Antibody Fv design against Pantoea DNA polymerase V

The surface that this antibody Fv covered on Pantoea DNA polymerase V (possibly a single domain of the protein) included two helices, neighbouring strands and a C-terminal loop. It mixed arginines and glutamates with exposed hydrophobic side chains.

Target: MLRECEKEVAFRNAIRRDAKGRCTVMTVDFVQELAKLNWHFTLKEANRWVEIYICTFRDVSTKEGEERTFQVFSPSGSV

Starting Fv: VH: QVQLQQSGAELVRPGTSVKISCKASGYDFSDNNMGWVKQRPGHGLEWIGDIDIGDDEINYNEKFKGKATLTADTSSSTAYMQLSSLTSEDSAVYFCATAEVIDLYWGQGTTLTVSS VL: DIQMTQSSSSFSVSLGDRTTITCKASEDIDGRLAWFQQKPGNAPRLLISGASLLQTGVPSRFSGSGSGKDYTLSITSLQTEDVATYYCQQYKKRLGTFGGGTKLEIK

The predicted pose of the binder on its target:
């Protein structure tokens, strides 16, 4: 597996569904899944990776800080 | 395997309406969204809007408010886009698309020709 | 809205050559840029996200780079199947706007 593929695997393994069935990733879970594959990211590094590379998710966090929540986003980007 | 199958090409007169369908399979339609894209020669790609299937939440690009109406039927796993008061400016290829997890899936496109 | 400009609408290129397609954003998009490939009669296909991350199944002859407002897609050793129209799209702000496209043609 290419090393970047491992980061995508960790991201997929961190997915949970909310009450409406929407795919959701919390950064704390993503960091834990990365660590299982020997990628040791800080919360800040993990947040930036999602923000840059996962074009189908957006930050939907309600609290300040580095523990972010990302959720699958409409493909039109209009939400 | 995710598939989006759109209805066939349409040839219609100005001032009429048309309804384009997008039938989904291979994933949980009710837990997802459906977006719609317009493509005209020389004009690139424009998002029309999207519908969150589960709660029927609809968001339109301002340019298409009043032109497009998005609906969905969960029993048939089919999303619809109705275009009203058709003019030659509405002649285009229209795509449906969904973000299923981190991947994007697109329908094959529906060509609409508005001709007098 | 963020405007995305692809300055060339088409290029004529030879098989096996290197080519570069450019895309300029009207404001800083922080690397939140996608490249799509569209062949005639088909839907767009996502090639690159985050300006530089190749999607699964995309040949390694494709690469992307850039930052701020200025981004490029490069194709080395052009193949016949690479003849298509290429669109950039920003996803920093809603709406996720596309460039006007750049069509690659064979000389």
């Amino acid at each position: 597996m290419l090393r970047e593929c491992e980061k995508e695997v960790a991201f997929r393994n961190a997915i949970r569904r909310d009450a409406k069935g929407r795919c959701t990733v919390m950064t704390v879970d993503f960091v834990q899944e990365l660590a299982k594959l020997n990628w040791h990211f800080t919360l800040k590094e993990a947040n930036r990776w999602v923000e840059i590379y996962i074009c189908t998710f957006r930050d939907v966090s309600t609290k300040e800080g580095e523990e972010r929540t990302f959720q699958v986003f409409s493909p039109s980007g209009s939400v | 395997q995710v598939q989006l199958q759109q209805s066939g090409a349409e040839l219609v007169r100005p001032g009429t309406s048309v309804k384009i369908s997008c039938k989904a399979s291979g994933y949980d339609f009710s837990d997802n969204n459906m977006g719609w894209v317009k493509q005209r020669p020389g004009h690139g790609l424009e998002w029309i809007g999207d519908i969150d299937i589960g709660d029927d939440e609809i968001n339109y690009n301002e340019k298409f408010k009043g032109k497009a109406t998005l609906t969905a039927d969960t029993s048939s796993s089919t999303a619809y886009m109705q275009l009203s008061s058709l003019t030659s400016e509405d002649s285009a290829v229209y795509f449906c698309a969904t973000a299923e997890v981190i991947d994007l899936y697109w329908g094959q496109g529906t060509t609409l020709t508005v001709s007098s | 809205d963020i405007q995305m400009t692809q300055s060339s609408s088409s290029f004529s290129v030879s098989l096996g050559d290197r080519t570069t397609i450019t895309c300029k954003a009207s404001e800083d998009i922080d690397g939140r840029l996608a490249w799509f490939q569209q062949k005639p009669g088909n839907a767009p296909r996502l090639l690159i996200s985050g300006a530089s991350l190749l999607q699964t199944g995309v040949p390694s002859r494709f690469s992307g780079s850039g930052s701020g407002k200025d981004y490029t897609l490069s194709i080395t050793s052009l193949q016949t199947e690479d003849v298509a129209t290429y669109y950039c799209q920003q996803y920093k702000k809603r709406l996720g706007t596309f460039g006007g496209g750049t069509k690659l043609e064979i000389k």

All structures and outcomes described here were computed, and none was measured. Numbering runs sequentially along each chain and follows no antibody scheme. Each round mutated the incumbent, the best design up to that point.

Round 1 combined heavy-chain D103Q + light-chain G50M. Asp103, in CDR-H3, formed a salt bridge with target Arg12, while Gly50, in CDR-L2, grazed target Ile52 and Tyr53. The variant scored far below the starting design and could not be placed reliably on the target. Lost charge pairing or crowding by methionine could have been responsible.

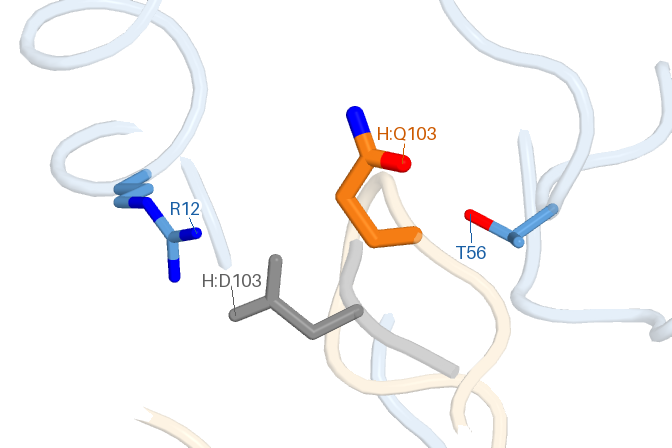
Heavy-chain D103Q near target Arg12 and Thr56, with the old side chain gray, the new one orange and target residues blue. In every panel, a dashed line is a polar contact in that particular model; some don't hold up in repeat predictions, and the text doesn't count them.

Round 2 made heavy-chain L104F, at a CDR-H3 leucine resting on target Thr56. Predicted binding was essentially unchanged, and leucine stayed. Phenylalanine met the same threonine, apparently adding little, while heavy-chain Asp103 lost its salt bridge to target Arg12.

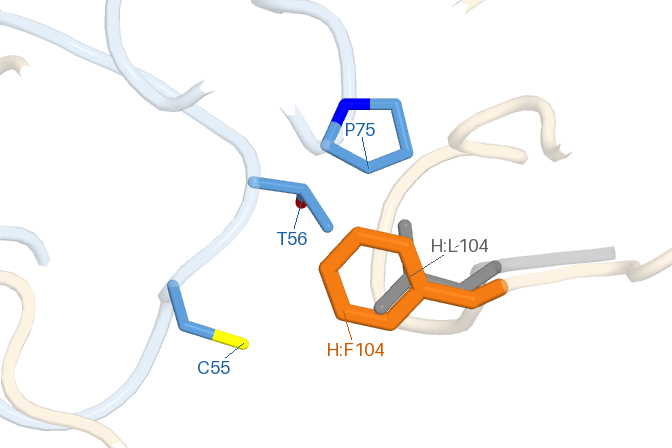
Heavy-chain L104F with target Cys55, Thr56 and Pro75.

In round 3, light-chain G50Y + R94T replaced the glycine beside target Ile52 and Tyr53 and a CDR-L3 arginine lying against target Phe73 and Ser78. The pair was predicted to weaken binding sharply. No dependable complex emerged. Tyrosine may have been too large, though the loss of arginine could also have mattered.

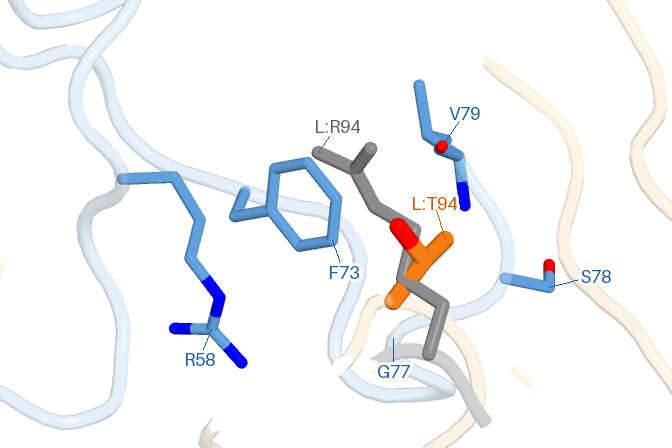
Light-chain R94T, overlaid on the earlier design's pose, with target Arg58, Phe73 and Ser78.

Round 4 tried heavy-chain G35M + V101F. Gly35, in CDR-H1, brushed target Pro75, and Val101, in CDR-H3, hydrogen-bonded through its backbone to target Thr56. The variant scored about level with the incumbent and was set aside. Methionine packed against Pro75, and phenylalanine reached target Ile15 and Cys23, but the hydrogen bond disappeared, so gains and losses may have cancelled.

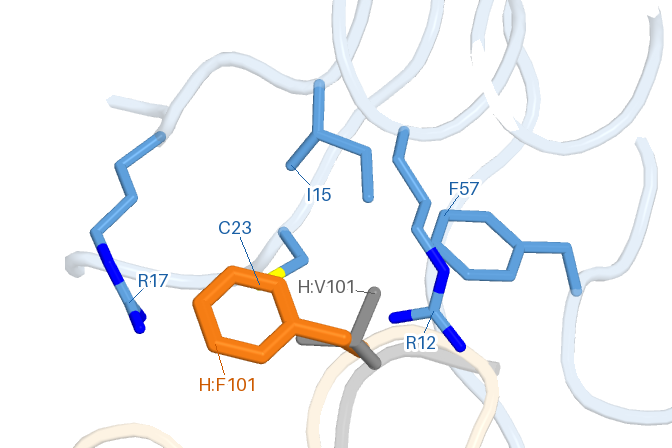
Heavy-chain V101F with target Arg12, Ile15 and Cys23.

Round 5 introduced heavy-chain N32Q + V101F, changing a CDR-H1 asparagine with no stable target contact and the same valine bonded to target Thr56. This pair scored above the starting design and became the incumbent. Phe101 lay against target Ile15 and Cys23 with the backbone bond intact, while Gln32 only skimmed target Cys23 and Val72. Heavy-chain Asn33 and Ala97 also gained contacts along the target's C-terminal loop. The heavy chain probably seated better, although neither mutation was tested alone.

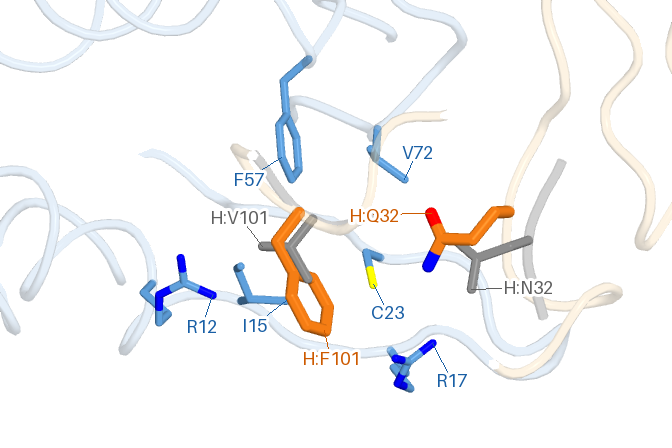
Heavy-chain N32Q + V101F with target Ile15, Cys23 and Val72.

Round 6 tested light-chain R32Y. This CDR-L1 arginine sat near the like charge of target Arg48, packed against target Glu51 and Ile52, and formed a salt bridge with that glutamate. The variant fell far below the incumbent, with no trustworthy binding arrangement. The salt bridge and packing were presumably worth more than relief from repulsion.

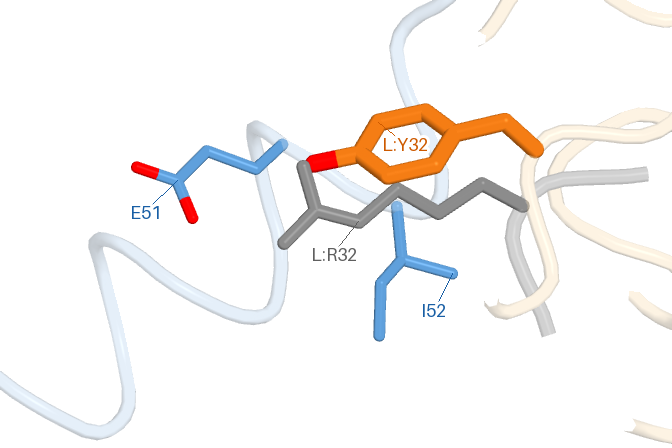
Light-chain R32Y with target Glu51 and Ile52.

In round 7, light-chain R32F + L53N removed the same partner of target Glu51, along with a CDR-L2 leucine touching target Glu4 and Tyr53. Much weaker binding was predicted, and the Fv's position was uncertain. This fitted a need for the arginine, though a polar residue in place of leucine may have contributed.

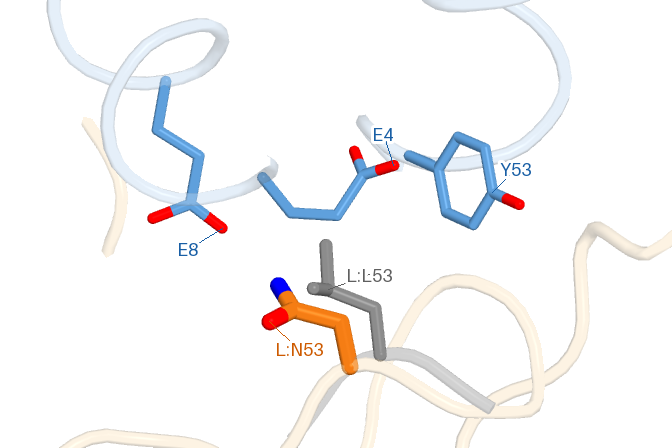
Light-chain L53N, overlaid on the earlier design's pose, with target Glu4, Glu8 and Tyr53.

Round 8 made heavy-chain G35I, where glycine now lightly touched target Ser74. It scored below the incumbent. Isoleucine reached target Phe73, but heavy-chain Asn33 lost its hydrogen bond to the Ser74 backbone, and heavy-chain Ala97 lost contact with target Pro75. A branched side chain may have been harder to accommodate than the flexible methionine tried earlier.

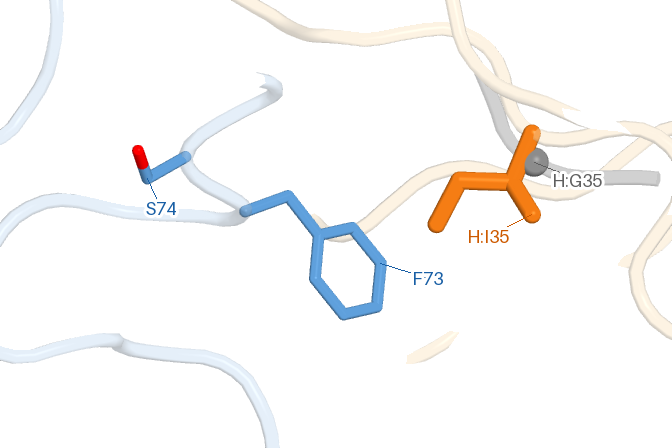
Heavy-chain G35I with target Phe73 and Ser74.

Round 9 paired heavy-chain G35E + light-chain G50P, replacing the glycine near target Ser74 and the one near target Ile52 and Tyr53. The mutations were predicted to weaken binding greatly and left no reliable interface to inspect. A buried charge and a backbone constrained by proline were both plausible causes.

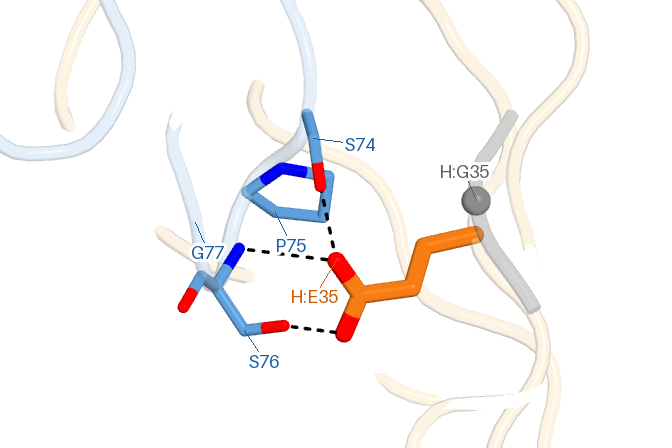
Heavy-chain G35E with target Ser74, Pro75, Ser76 and Gly77.

Round 10 brought heavy-chain F101E, at the phenylalanine that covered target Ile15 and Cys23 and made a backbone bond to target Thr56. It scored above the incumbent and replaced it. Glutamate kept contact with Ile15 and formed a salt bridge with target Arg12. Heavy-chain Glu100 took over target Arg17 from heavy-chain Asp31, while heavy-chain Asp55 lost its bridge to target Arg22. Glutamate likely suited this arginine-rich site because its methylenes could pack while its tip paired charges.

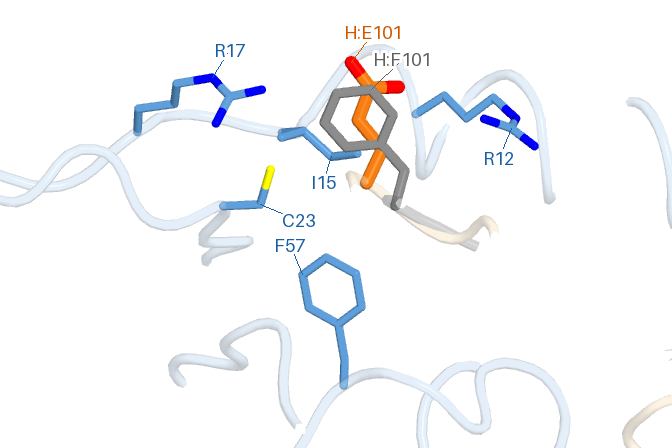
Heavy-chain F101E with target Arg12, Ile15 and Arg17.

Round 11 combined heavy-chain A97G + light-chain G50S. Ala97, in CDR-H3, rested on target Pro75, and Gly50 now shared a backbone-to-backbone hydrogen bond with target Ile52. The variant scored far below the incumbent and yielded no convincing complex. Even serine may have obstructed that close approach, but the missing alanine methyl was another possible cause.

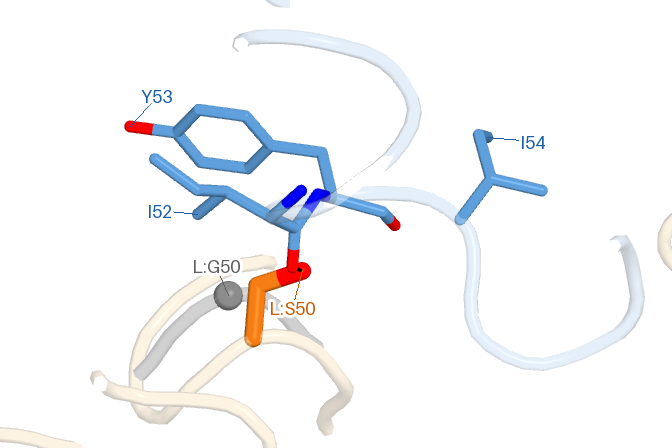
Light-chain G50S with target Ile52, Tyr53 and Ile54.

In round 12, heavy-chain D50S + D52S changed CDR-H2, where Asp50 touched target Ser74 and Asp52 formed a salt bridge with target Arg22. Predicted binding weakened. Both serines made only glancing contacts. Heavy-chain Asp55 picked up Arg22, which apparently did not make up for the lost charge and packing.

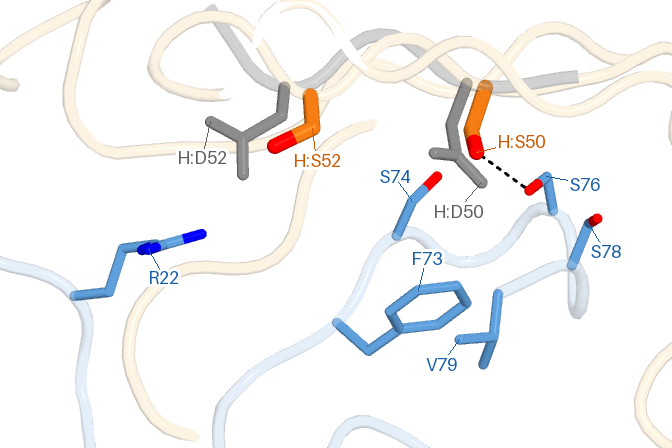
Heavy-chain D50S + D52S with target Arg22, Ser74, Ser76 and Ser78.

Round 13 tried light-chain G31L + L95R. Gly31, in CDR-L1, had marginal contact with target Ile52, as did Leu95, in CDR-L3, with target Val79. The pair was predicted to strengthen binding and was carried forward. Leu31 packed against Ile52, and Arg95 against target Ser78. Heavy-chain Asp31 regained target Arg17 and, with heavy-chain Gln32, engaged target Arg22. Better coverage of the hydrophobic isoleucine and the loop may have helped, but the two effects were not separated.

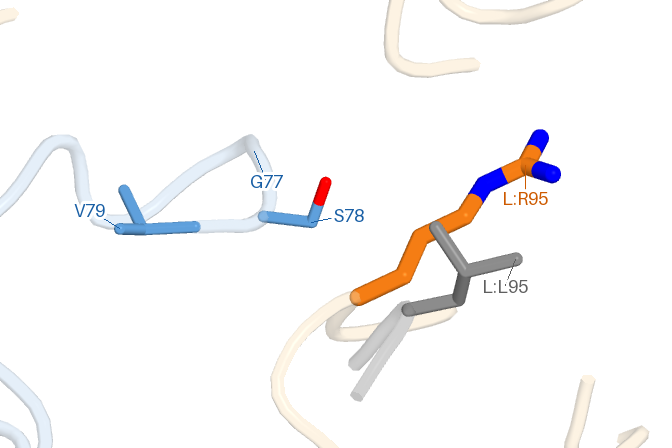
Light-chain L95R with target Gly77, Ser78 and Val79.

Round 14 made heavy-chain D28T, at a CDR-H1 aspartate with no lasting target contact. It scored roughly even with the incumbent and was not kept. Threonine found no partner either, suggesting that the position lay outside the interface.

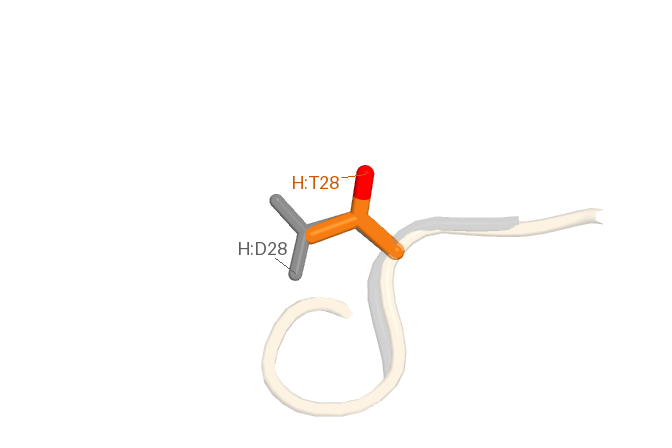
Heavy-chain D28T, with no target residue near enough to draw.

Round 15 applied heavy-chain E101V to the glutamate that paired with target Arg12 and touched target Ile15. Restoring the original valine scored below the incumbent. Valine merely brushed its surroundings, and neighbouring heavy-chain Glu100 lost its bridge to target Arg17, supporting the case for a longer, acidic side chain here.

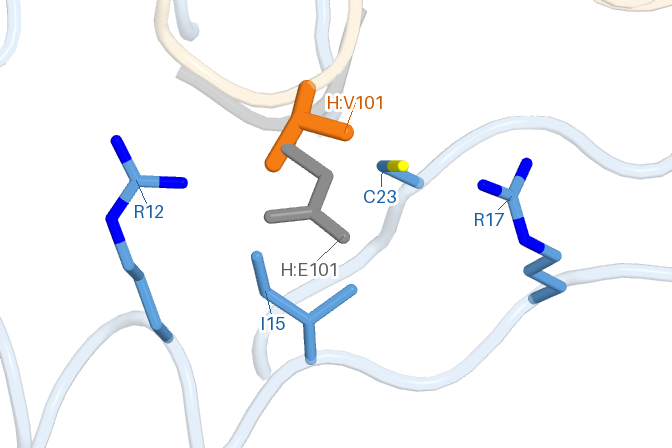
Heavy-chain E101V with target Arg12, Ile15, Arg17 and Cys23.

Round 16 tested light-chain S49M, at a framework serine hydrogen-bonded to the backbone of target Tyr53. The prediction was for weaker binding. Methionine traded that bond for packing against target Tyr53 and Cys55, while heavy-chain Asp31, Gln32 and Asn33 lost contacts with target Arg22. The extra bulk may have shifted the whole Fv.

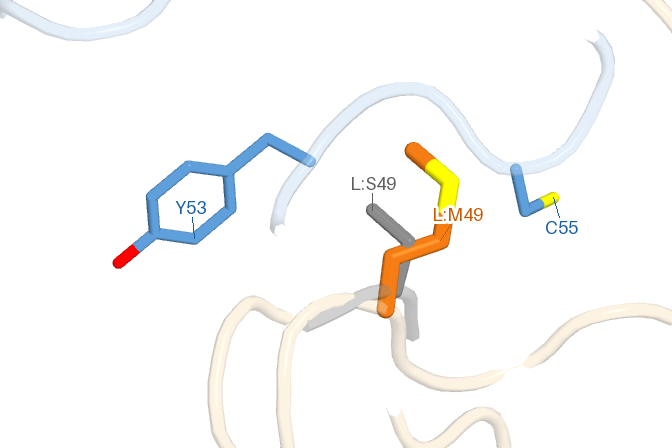
Light-chain S49M with target Tyr53 and Cys55.

In round 17, light-chain R32D + Q89T replaced the arginine paired with target Glu51 and a CDR-L3 glutamine hydrogen-bonded to the backbone of target Pro75. The variant came in far below the incumbent. Asp32 scarcely reached target Glu51 and Ile52, and Thr89 had no stable partner. Placing an acid opposite Glu51 probably hurt, as may the lost hydrogen bond.

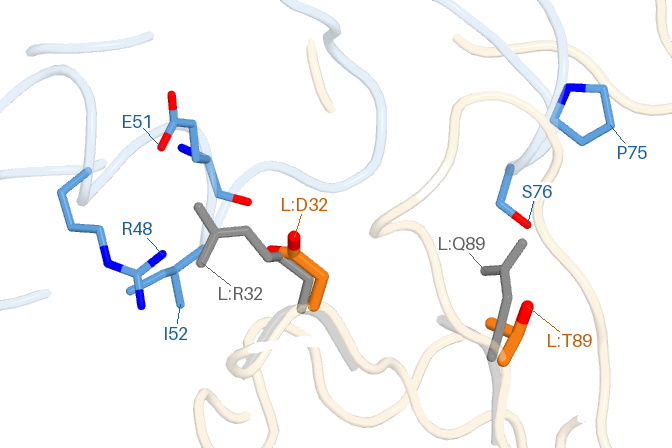
Light-chain R32D + Q89T with target Arg48, Glu51, Ile52 and Pro75.

The best design was the round 13 incumbent, carrying heavy-chain N32Q + V101E and light-chain G31L + L95R relative to the start. It scored far above the starting Fv, and its interface was predicted with confidence.

Final Fv: VH: QVQLQQSGAELVRPGTSVKISCKASGYDFSDQNMGWVKQRPGHGLEWIGDIDIGDDEINYNEKFKGKATLTADTSSSTAYMQLSSLTSEDSAVYFCATAEEIDLYWGQGTTLTVSS VL: DIQMTQSSSSFSVSLGDRTTITCKASEDIDLRLAWFQQKPGNAPRLLISGASLLQTGVPSRFSGSGSGKDYTLSITSLQTEDVATYYCQQYKKRRGTFGGGTKLEIK

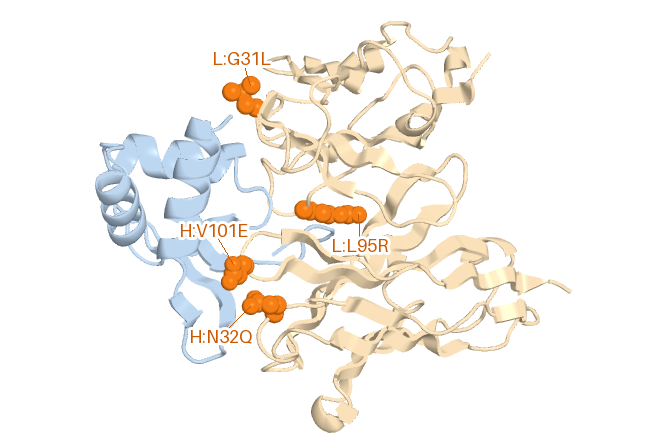
The final complex, with the target pale blue, the binder pale orange and side chains that differ from the start as orange spheres.

Overall, the predictions favored an acidic heavy-chain surface facing the target's basic residues: Glu101 and Asp103 at target Arg12, Asp31 and Glu100 at target Arg17, and Asp52 and Asp55 around target Lys20 and Arg22. The clearest evidence was at heavy-chain position 101, where glutamate scored above both phenylalanine and valine. Beside it, hydrophobic Ile102 lay against target Phe11, Ile54 and Phe57, though it was never varied. On the light chain, the predictions favored Arg32 opposite target Glu51 and a small hydrogen-bonding serine at position 49. Light-chain Leu31 and Arg95 and heavy-chain Gln32 added packing, but were supported only in combinations.

The changes to avoid, by these predictions, were aromatic or acidic replacements for light-chain Arg32, methionine at light-chain position 49, isoleucine at heavy-chain position 35, and joint removal of heavy-chain Asp50 and Asp52. Light-chain Gly50 also appeared best left alone against the target backbone: every variant that replaced it scored far below its incumbent, although each carried a second mutation.